Target, a Topo IA-type catalytic domain-containing protein from Burkholderia ubonensis: MCNSEPRLAHTLFSIQREAAVRFRYDPAATLADLHVLYERGLVSYPRTECGYLPDDQFKAAGKLVKALRGVVRVEGAQSFTVNHKFKGPAWNDARVYEHHGISPTPAGTLALVGLSDAQVNLYLLVCEAFLKLFEAPPS

Starting binder, a 114-residue nanobody (VHH): QVQLVESGGGLVQAGGSLRLSCAASGSVLNFKNWGWYRQAPGKQRELVAAILRQGIILYADSVKGRFTLSRDNAKNTVYLQMNSLKPEDTAVYYCNVQLKRQYWGQGTQVTVSS

Here is the predicted structure of the unmutated complex.
Amino acid sequence: MCNSEPRLAHTLFSIQREAAVRFRYDPAATLADLHVLYERGLVSYPRTECGYLPDDQFKAAGKLVKALRGVVRVEGAQSFTVNHKFKGPAWNDARVYEHHGISPTPAGTLALVGLSDAQVNLYLLVCEAFLKLFEAPPS
Amino acid sequence: QVQLVESGGGLVQAGGSLRLSCAASGSVLNFKNWGWYRQAPGKQRELVAAILRQGIILYADSVKGRFTLSRDNAKNTVYLQMNSLKPEDTAVYYCNVQLKRQYWGQGTQVTVSS
Repeated sequence: MCNSEPRLAHTLFSIQREAAVRFRYDPAATLADLHVLYERGLVSYPRTECGYLPDDQFKAAGKLVKALRGVVRVEGAQSFTVNHKFKGPAWNDARVYEHHGISPTPAGTLALVGLSDAQVNLYLLVCEAFLKLFEAPPS
Repeated sequence: QVQLVESGGGLVQAGGSLRLSCAASGSVLNFKNWGWYRQAPGKQRELVAAILRQGIILYADSVKGRFTLSRDNAKNTVYLQMNSLKPEDTAVYYCNVQLKRQYWGQGTQVTVSS
């Protein structure tokens, strides 16, 4: 039997680790750039140890998923199928403490224009983890 | 030195289409953040569409669903396909490339008559 952690949104630690692995970003620089994204209204509060999300945010997530797929469709391809009706284990009020996992917001993404490469790359990591929460297992 | 040349502007009736081109001199590997801006008389220049080096394509709300930005790296060129044109789209359209500094074309006039 294969035991795996549930798919969650990013915590500060997990995105710092992923950014270091994929882009070789320094963790302190990653936090500073996440703060810029937060101040611009693009992502939720980044200093969180929790990857779980409040249940009530799932109701609005379908519209957010549709908006993000239109924007973060990277030139080249998308490699997974998103089902905005799939509510996976990350949506769990009981596991949310002081702050929930780092999520993209429904704010307009035009604010990405003029940001640094590091800031845009971090936004994409947040969106990738969020969208993967909606990757349903094959039926 | 980067030089940008816009083309494809003109006069068109409302509901019509135009395809703008922006050709750049220089290495394709150096052109990753492209943008189309427009400026109507008496107004500030505004962003219309952009493609970021990560491949993300962004549109102003006023043109979403009507305009399509694409890139041909082999020709070092970006295109703006403008469909369902309206008189309020009348402006000079400028191509922009962001490298170590910004480079701008001279602009191409688009006029949409009712």

The site on the target comprises the helical residues Gly70, Val71, Thr109, Leu110, Leu112, Asp117, Val120, Asn121 and Leu124, and the loop residues Val113, Gly114 and Leu115. The starting nanobody meets this largely hydrophobic surface with CDR2, while its framework residue Leu47 rests against target Leu110 and Val113.

All structures and binding outcomes here are computed predictions, not laboratory measurements. Residues are numbered sequentially along each chain, not by an antibody scheme. Every substitution is made in the binder, starting from the best design so far, called the parent sequence.

## Design 1: I57R

Binder Ile57, in CDR2, only grazes target Val71. Does predicted binding rise after I57R?

Result: No, it stays about flat, and the parent sequence is kept. Arg57 finds no lasting partner, and binder Gln54 loses its hydrogen bond to target Asp117. Position 57 probably lies too far out of the interface to matter much.

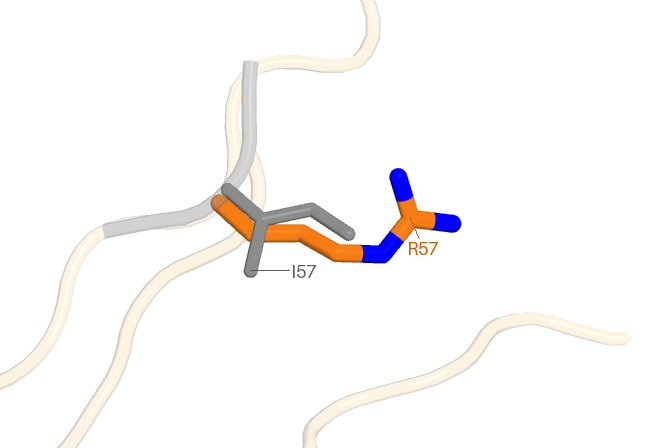
Close-up of I57R, with the old side chain gray and the new one orange; target residues, blue in other close-ups, are too distant to be drawn. Dashes in these pictures mark polar contacts in a single prediction; a bond that most other predictions lack is treated as absent in the text.

## Design 2: I56R

Binder Ile56, in CDR2, lies against target Val71 and Leu124. How does I56R rate as a change to predicted binding?

Result: Very harmful, most likely, and it is discarded. The binder can no longer be placed reliably on the target. Arginine plausibly brings a long, charged side chain among hydrocarbons that cannot compensate for its loss of water.

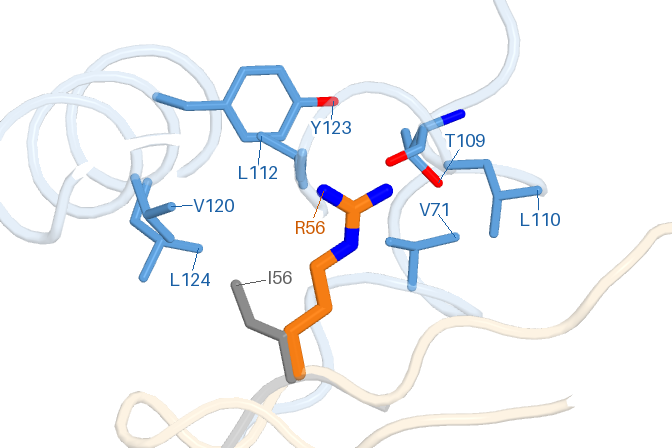
I56R laid onto the parent's pose, with target residues including Val71, Leu112 and Leu124.

## Design 3: G55I

Binder Gly55, in CDR2, makes only glancing contact with target Arg73. What is the expected effect of G55I on binding?

Result: It is expected to diminish binding greatly, so glycine stays. No dependable bound arrangement emerges. A branched side chain may crowd the target, or the loop may need backbone angles that only glycine adopts easily.

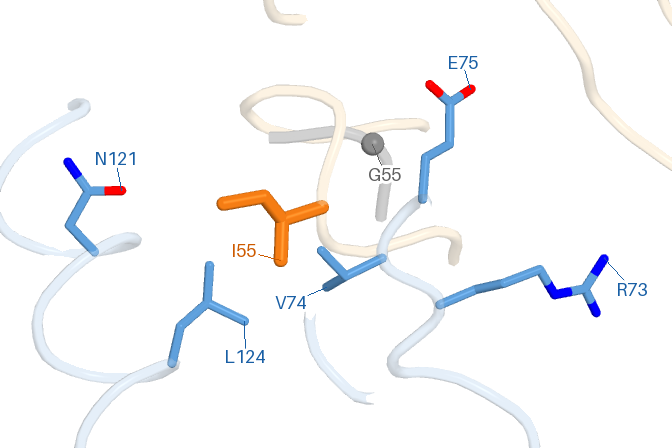
G55I with target Arg73, Val74, Glu75, Asn121 and Leu124.

## Design 4: R53E

Binder Arg53, in CDR2, leans on target Asp117 and forms a salt bridge with it. Does the R53E variant outperform the parent sequence in predicted binding?

Result: No, it underperforms and is dropped. Its contacts are uncertain, but reversing the charge presumably turns attraction to target Asp117 into repulsion.

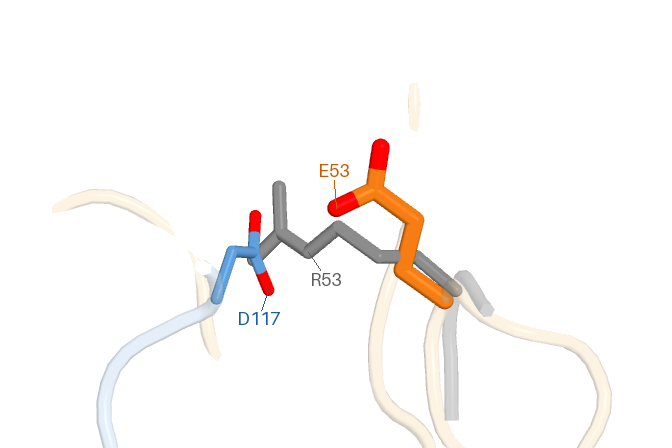
R53E with target Asp117.

## Design 5: Q54D/Y59N

In CDR2, binder Gln54 hydrogen-bonds to target Asp117 and Asn121 and rests on Val120 and Leu124, while binder Tyr59 brushes target Leu110. Does predicted binding rise after Q54D/Y59N?

Result: No, it falls sharply, and neither substitution is kept. The modelled complex is unreliable. Aspartate is shorter than glutamine, lacks its hydrogen-bond donor and would put negative charge near target Asp117. That makes Q54D a plausible cause, although its effect cannot be separated from that of Y59N.

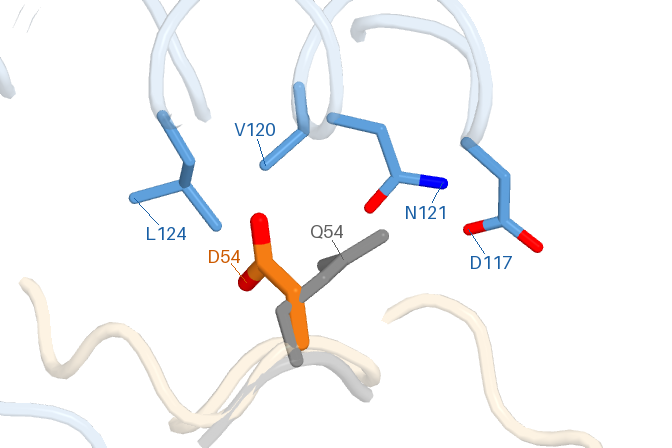
Q54D laid onto the parent's pose, with target Asp117, Val120, Asn121 and Leu124.

## Design 6: L52Y

Binder Leu52, in CDR2, sits against target Val120. How does L52Y rate as a change to predicted binding?

Result: Harmful, most likely, and leucine is retained. The variant has no well-defined position on the target. Tyrosine's rigid ring and polar hydroxyl may fit poorly on a surface that suits leucine's shape.

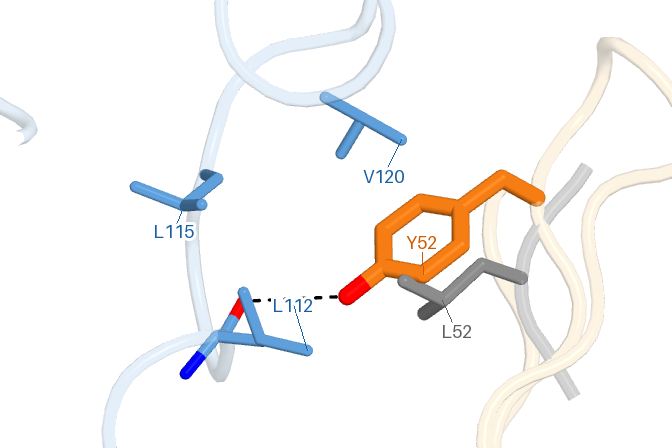
L52Y with target Leu112, Leu115 and Val120.

## Design 7: Y59H

Binder Tyr59 lies at the edge of the interface, just reaching target Leu110. What is the expected effect of Y59H on binding?

Result: It is expected to enhance binding, and Y59H joins the parent sequence. His59 touches target Leu110 just as lightly, but binder Leu52 gains contact with target Val113. The benefit may be indirect, with the smaller ring letting CDR2 settle more closely.

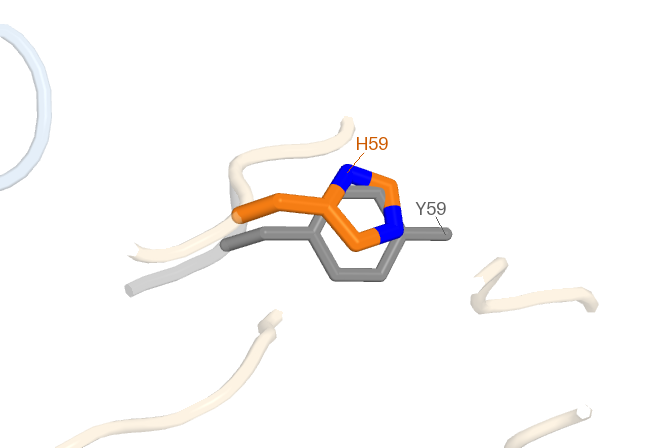
Y59H, with no target residue near enough to be drawn.

## Design 8: I56Y

Binder Ile56 still contacts target Val71 and Leu124. Does the I56Y variant outperform the new parent sequence in predicted binding?

Result: No, it underperforms by a wide margin and is set aside. No trustworthy placement is found. Since uncharged tyrosine fares badly just as arginine does, excess size may be their shared problem.

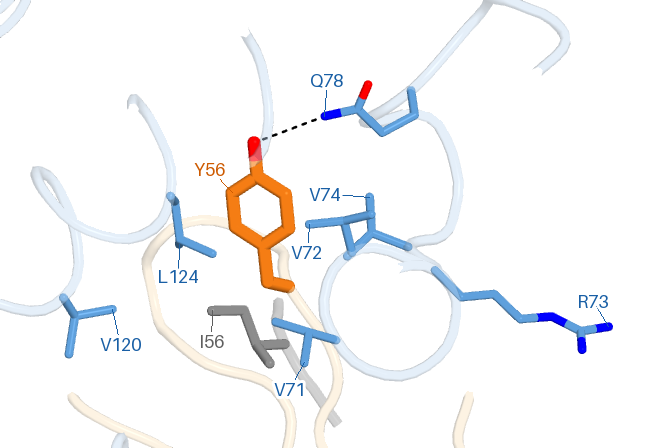
I56Y with target residues including Val71, Val120 and Leu124.

## Design 9: L58F

Binder Leu58, in CDR2, nestles among target Thr109, Leu110 and Leu112. Does predicted binding rise after L58F?

Result: No, it falls steeply, so leucine stays. The new contacts cannot be read with confidence. Phenylalanine preserves hydrophobicity, which suggests that its broad, flat ring is the obstacle.

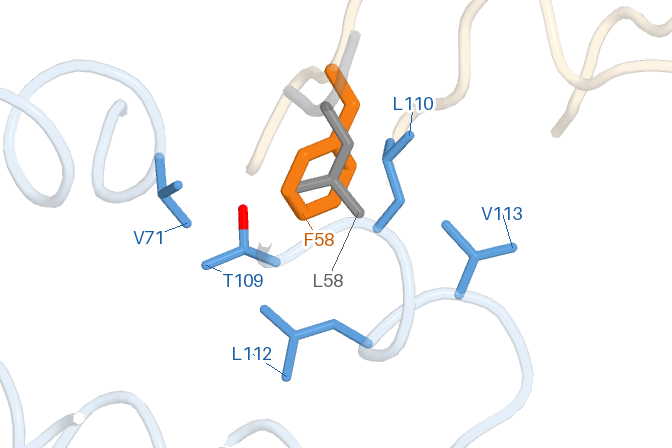
L58F with target Val71, Thr109, Leu110, Leu112 and Val113.

## Design 10: L58R

Binder Leu58 offers a purely nonpolar side chain to target Thr109, Leu110 and Leu112. How does L58R rate as a change to predicted binding?

Result: Very harmful, most likely, and it is not adopted. The binding mode becomes uncertain. Arginine is probably too long, and none of those target residues can balance its charge.

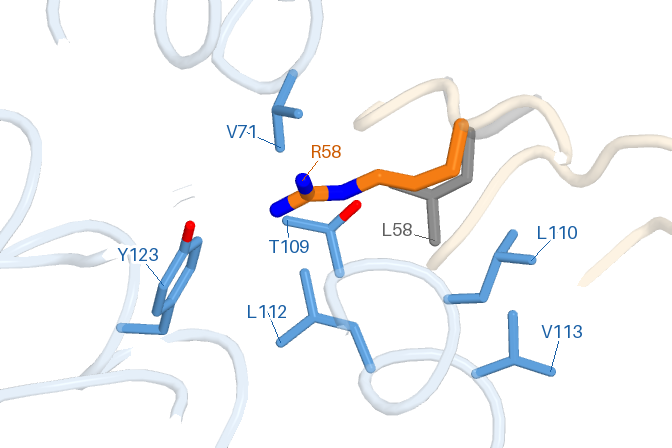
L58R laid onto the parent's pose, with target residues including Thr109, Leu110 and Leu112.

## Design 11: L58W

L58W puts the largest aromatic side chain where binder Leu58 meets target Thr109, Leu110 and Leu112. What is its expected effect on binding?

Result: It is expected to diminish binding greatly, and the parent sequence stands. Again there is no convincing complex. Taken with phenylalanine and arginine, tryptophan suggests that there is little room here beyond what leucine fills.

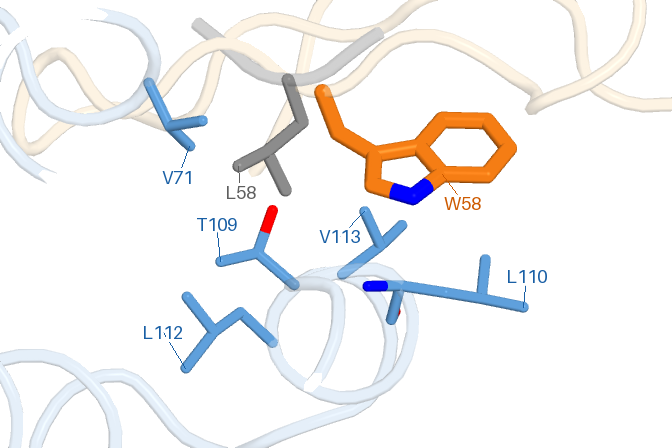
L58W with target Val71, Thr109, Leu110, Leu112 and Val113.

## Design 12: L58T

L58T replaces binder Leu58, against target Thr109, Leu110 and Leu112, with a smaller residue bearing a hydroxyl. Does this variant outperform the parent sequence in predicted binding?

Result: No, they perform about alike, and leucine is kept. Thr58 contacts target Thr109 and Leu110, hydrogen-bonding to the former and to the backbone of the latter. It no longer reaches target Leu112, and binder Leu52 loses target Val113. The polar gains may roughly offset the lost packing.

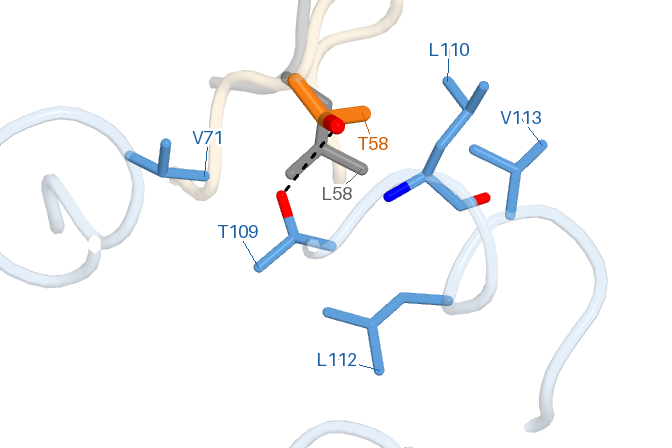
L58T with target Val71, Thr109, Leu110, Leu112 and Val113.

## Design 13: I56P

Binder Ile56 spans target Val71 and Leu124. Does predicted binding rise after I56P, which ties the side chain back onto the backbone?

Result: Yes, it rises, and I56P is carried forward with Y59H. Pro56 keeps the contact with target Leu124 but not Val71, so its contacts alone do not explain the gain. Compact and nonpolar, unlike arginine or tyrosine, proline may fit the space while stiffening CDR2 in a useful shape.

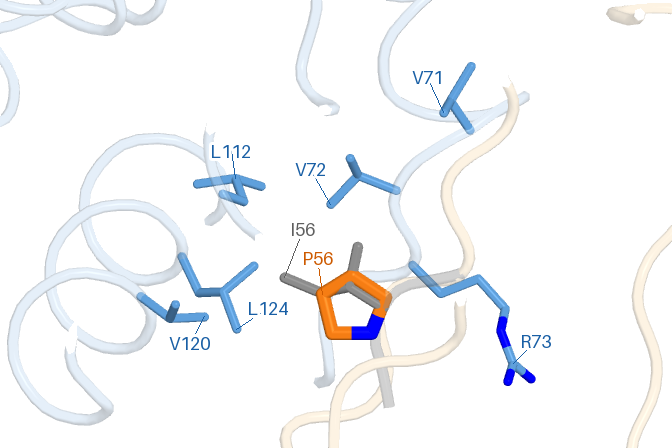
I56P with target residues including Val71, Val120 and Leu124.

## Design 14: L52I

Binder Leu52 now touches target Leu112, Val113 and Val120. How does L52I rate as a change to predicted binding?

Result: Very harmful, most likely, and it is rejected. The binder loses its well-defined placement. Isoleucine matches leucine in size but branches nearer the backbone, so this result and L52Y together suggest that position 52 depends on precise shape.

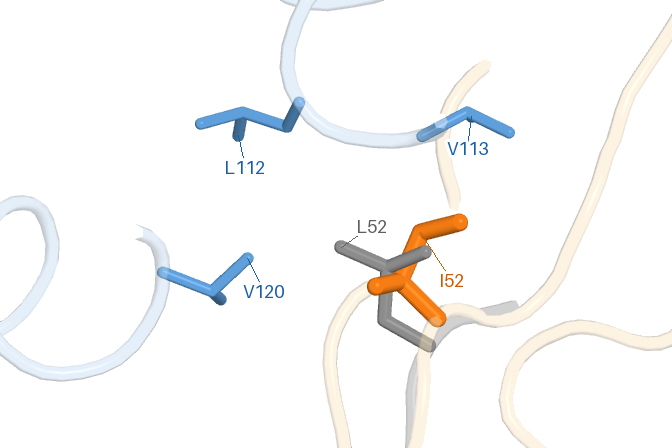
L52I laid onto the parent's pose, with target Leu112, Val113 and Val120.

## Design 15: Q98E/K100S

Binder Gln98 and Lys100, in CDR3, have no persistent contact with the target. What is the expected effect of Q98E/K100S on binding?

Result: The pair is expected to enhance binding, and both enter the parent sequence. Glu98 just reaches target Gly114, while Ser100 remains unengaged. Elsewhere, binder Asn33 gains contact with target Val113, and binder Pro56 and Leu58 with target Val71. The altered, more negative CDR3 may subtly reseat the nanobody, but neither substitution can be credited alone.

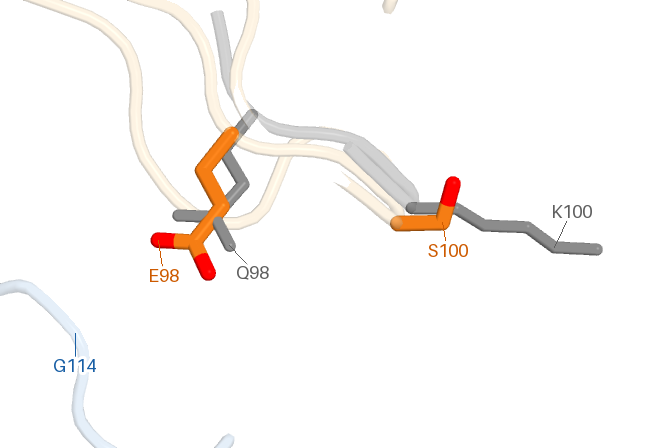
Q98E/K100S with target Gly114.

## Design 16: N33S/Q102D

Binder Asn33, in CDR1, rests on target Val113, whereas binder Gln102, in CDR3, has no regular target partner. Does the N33S/Q102D variant outperform the parent sequence in predicted binding?

Result: No, it underperforms, and both are dropped. Ser33 only skims target Val113, Asp102 stays out of steady contact, and binder Leu58 loses target Val71. Serine may be too short to preserve the packing, though the added charge at 102 could also contribute.

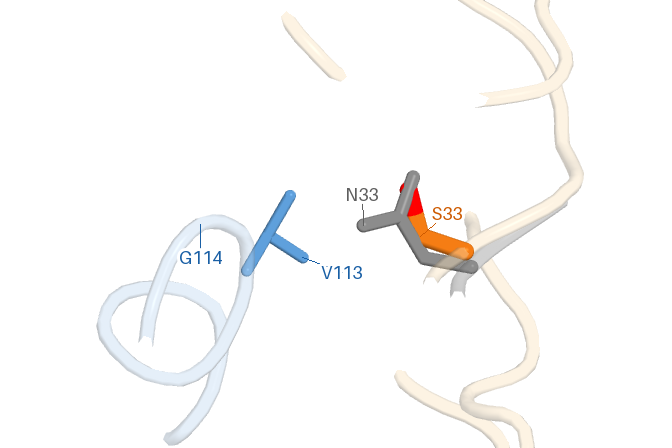
N33S with target Val113 and Gly114.

## Design 17: L29S/L58T

Binder Leu29, in CDR1, makes no stable target contact, while binder Leu58 now meets target Val71, Thr109, Leu110 and Leu112. Does predicted binding rise after L29S/L58T?

Result: No, it falls, and the parent sequence is unchanged. Thr58 lies against target Thr109 and Leu110 and hydrogen-bonds to both backbones and the Thr109 side chain, but it misses Val71 and Leu112. Binder Leu52 also loses target Val113, and binder Pro56 loses target Val71. Lost packing may outweigh the hydrogen bonds, although L29S could play a part.

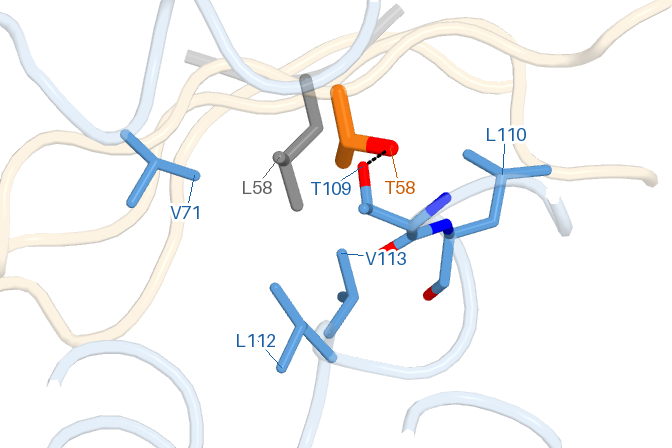
L58T from L29S/L58T, with target Val71, Thr109, Leu110, Leu112 and Val113.

## Design 18: L58T

Here binder Leu29 is retained, and only Leu58, against target Val71, Thr109, Leu110 and Leu112, is replaced. How does L58T alone rate as a change to this parent sequence's predicted binding?

Result: Very harmful, most likely, and it is not kept. No reliable complex emerges, although the same substitution is about neutral in Design 12. Leucine may matter more now that it also reaches target Val71, so tolerance in one background need not transfer to another. The contacts do not explain why the loss is milder alongside L29S.

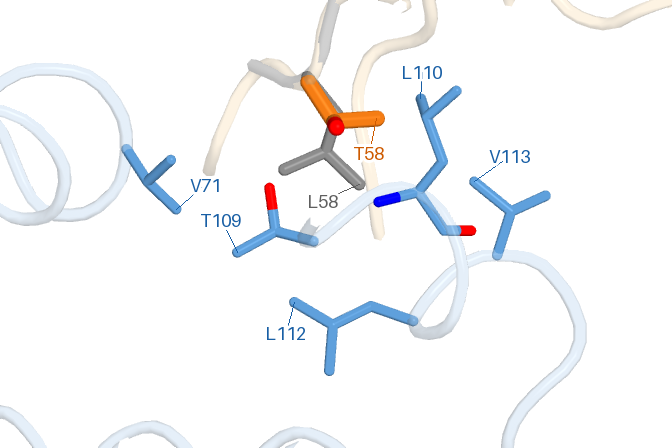
L58T laid onto the parent's pose, with target Val71, Thr109, Leu110, Leu112 and Val113.

## What the target favors

The best design overall carries I56P/Y59H/Q98E/K100S: QVQLVESGGGLVQAGGSLRLSCAASGSVLNFKNWGWYRQAPGKQRELVAAILRQGPILHADSVKGRFTLSRDNAKNTVYLQMNSLKPEDTAVYYCNVELSRQYWGQGTQVTVSS

Its predicted binding is far better than that of the starting nanobody, and its interface is modelled with moderate confidence.

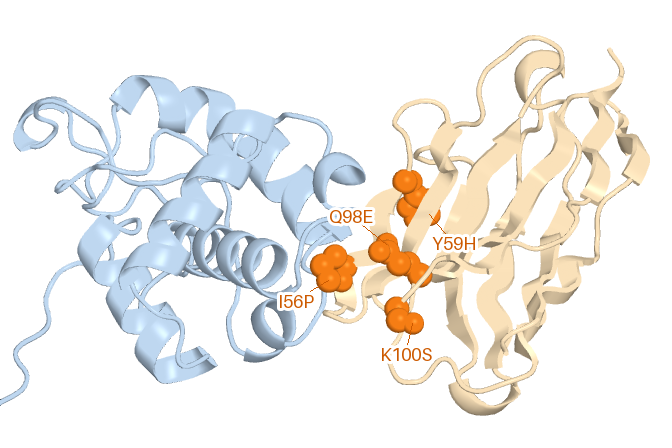
The whole final complex, with the target pale blue, the binder pale orange and the side chains that differ from the start as orange spheres.

The predictions favor a closely fitted, nonpolar CDR2. Binder position 52 prefers leucine against target Leu112, Val113 and Val120. Position 56 prefers a compact residue, proline being the best tried, against target Val71 and Leu124. Position 58 prefers leucine against target Val71, Thr109, Leu110 and Leu112. Binder Asn33 and Leu47 extend this surface over target Val113, with Leu47 also covering target Leu110.

At the polar edge, the favored design offers target Asp117 a salt bridge from binder Arg53 and a hydrogen bond from binder Gln54, which also rests on target Val120 and Leu124. In the binder, Gly55 is best left alone, while His59 and the Glu98/Ser100 pair appear to help indirectly.

The predictions disfavor acidic residues facing target Asp117, bulk at binder position 55, aromatic residues or arginine at 56 and 58, and tyrosine or even isoleucine at 52. Once binder Leu58 is fully engaged, they also disfavor trading its hydrophobic packing for threonine's hydrogen bonds.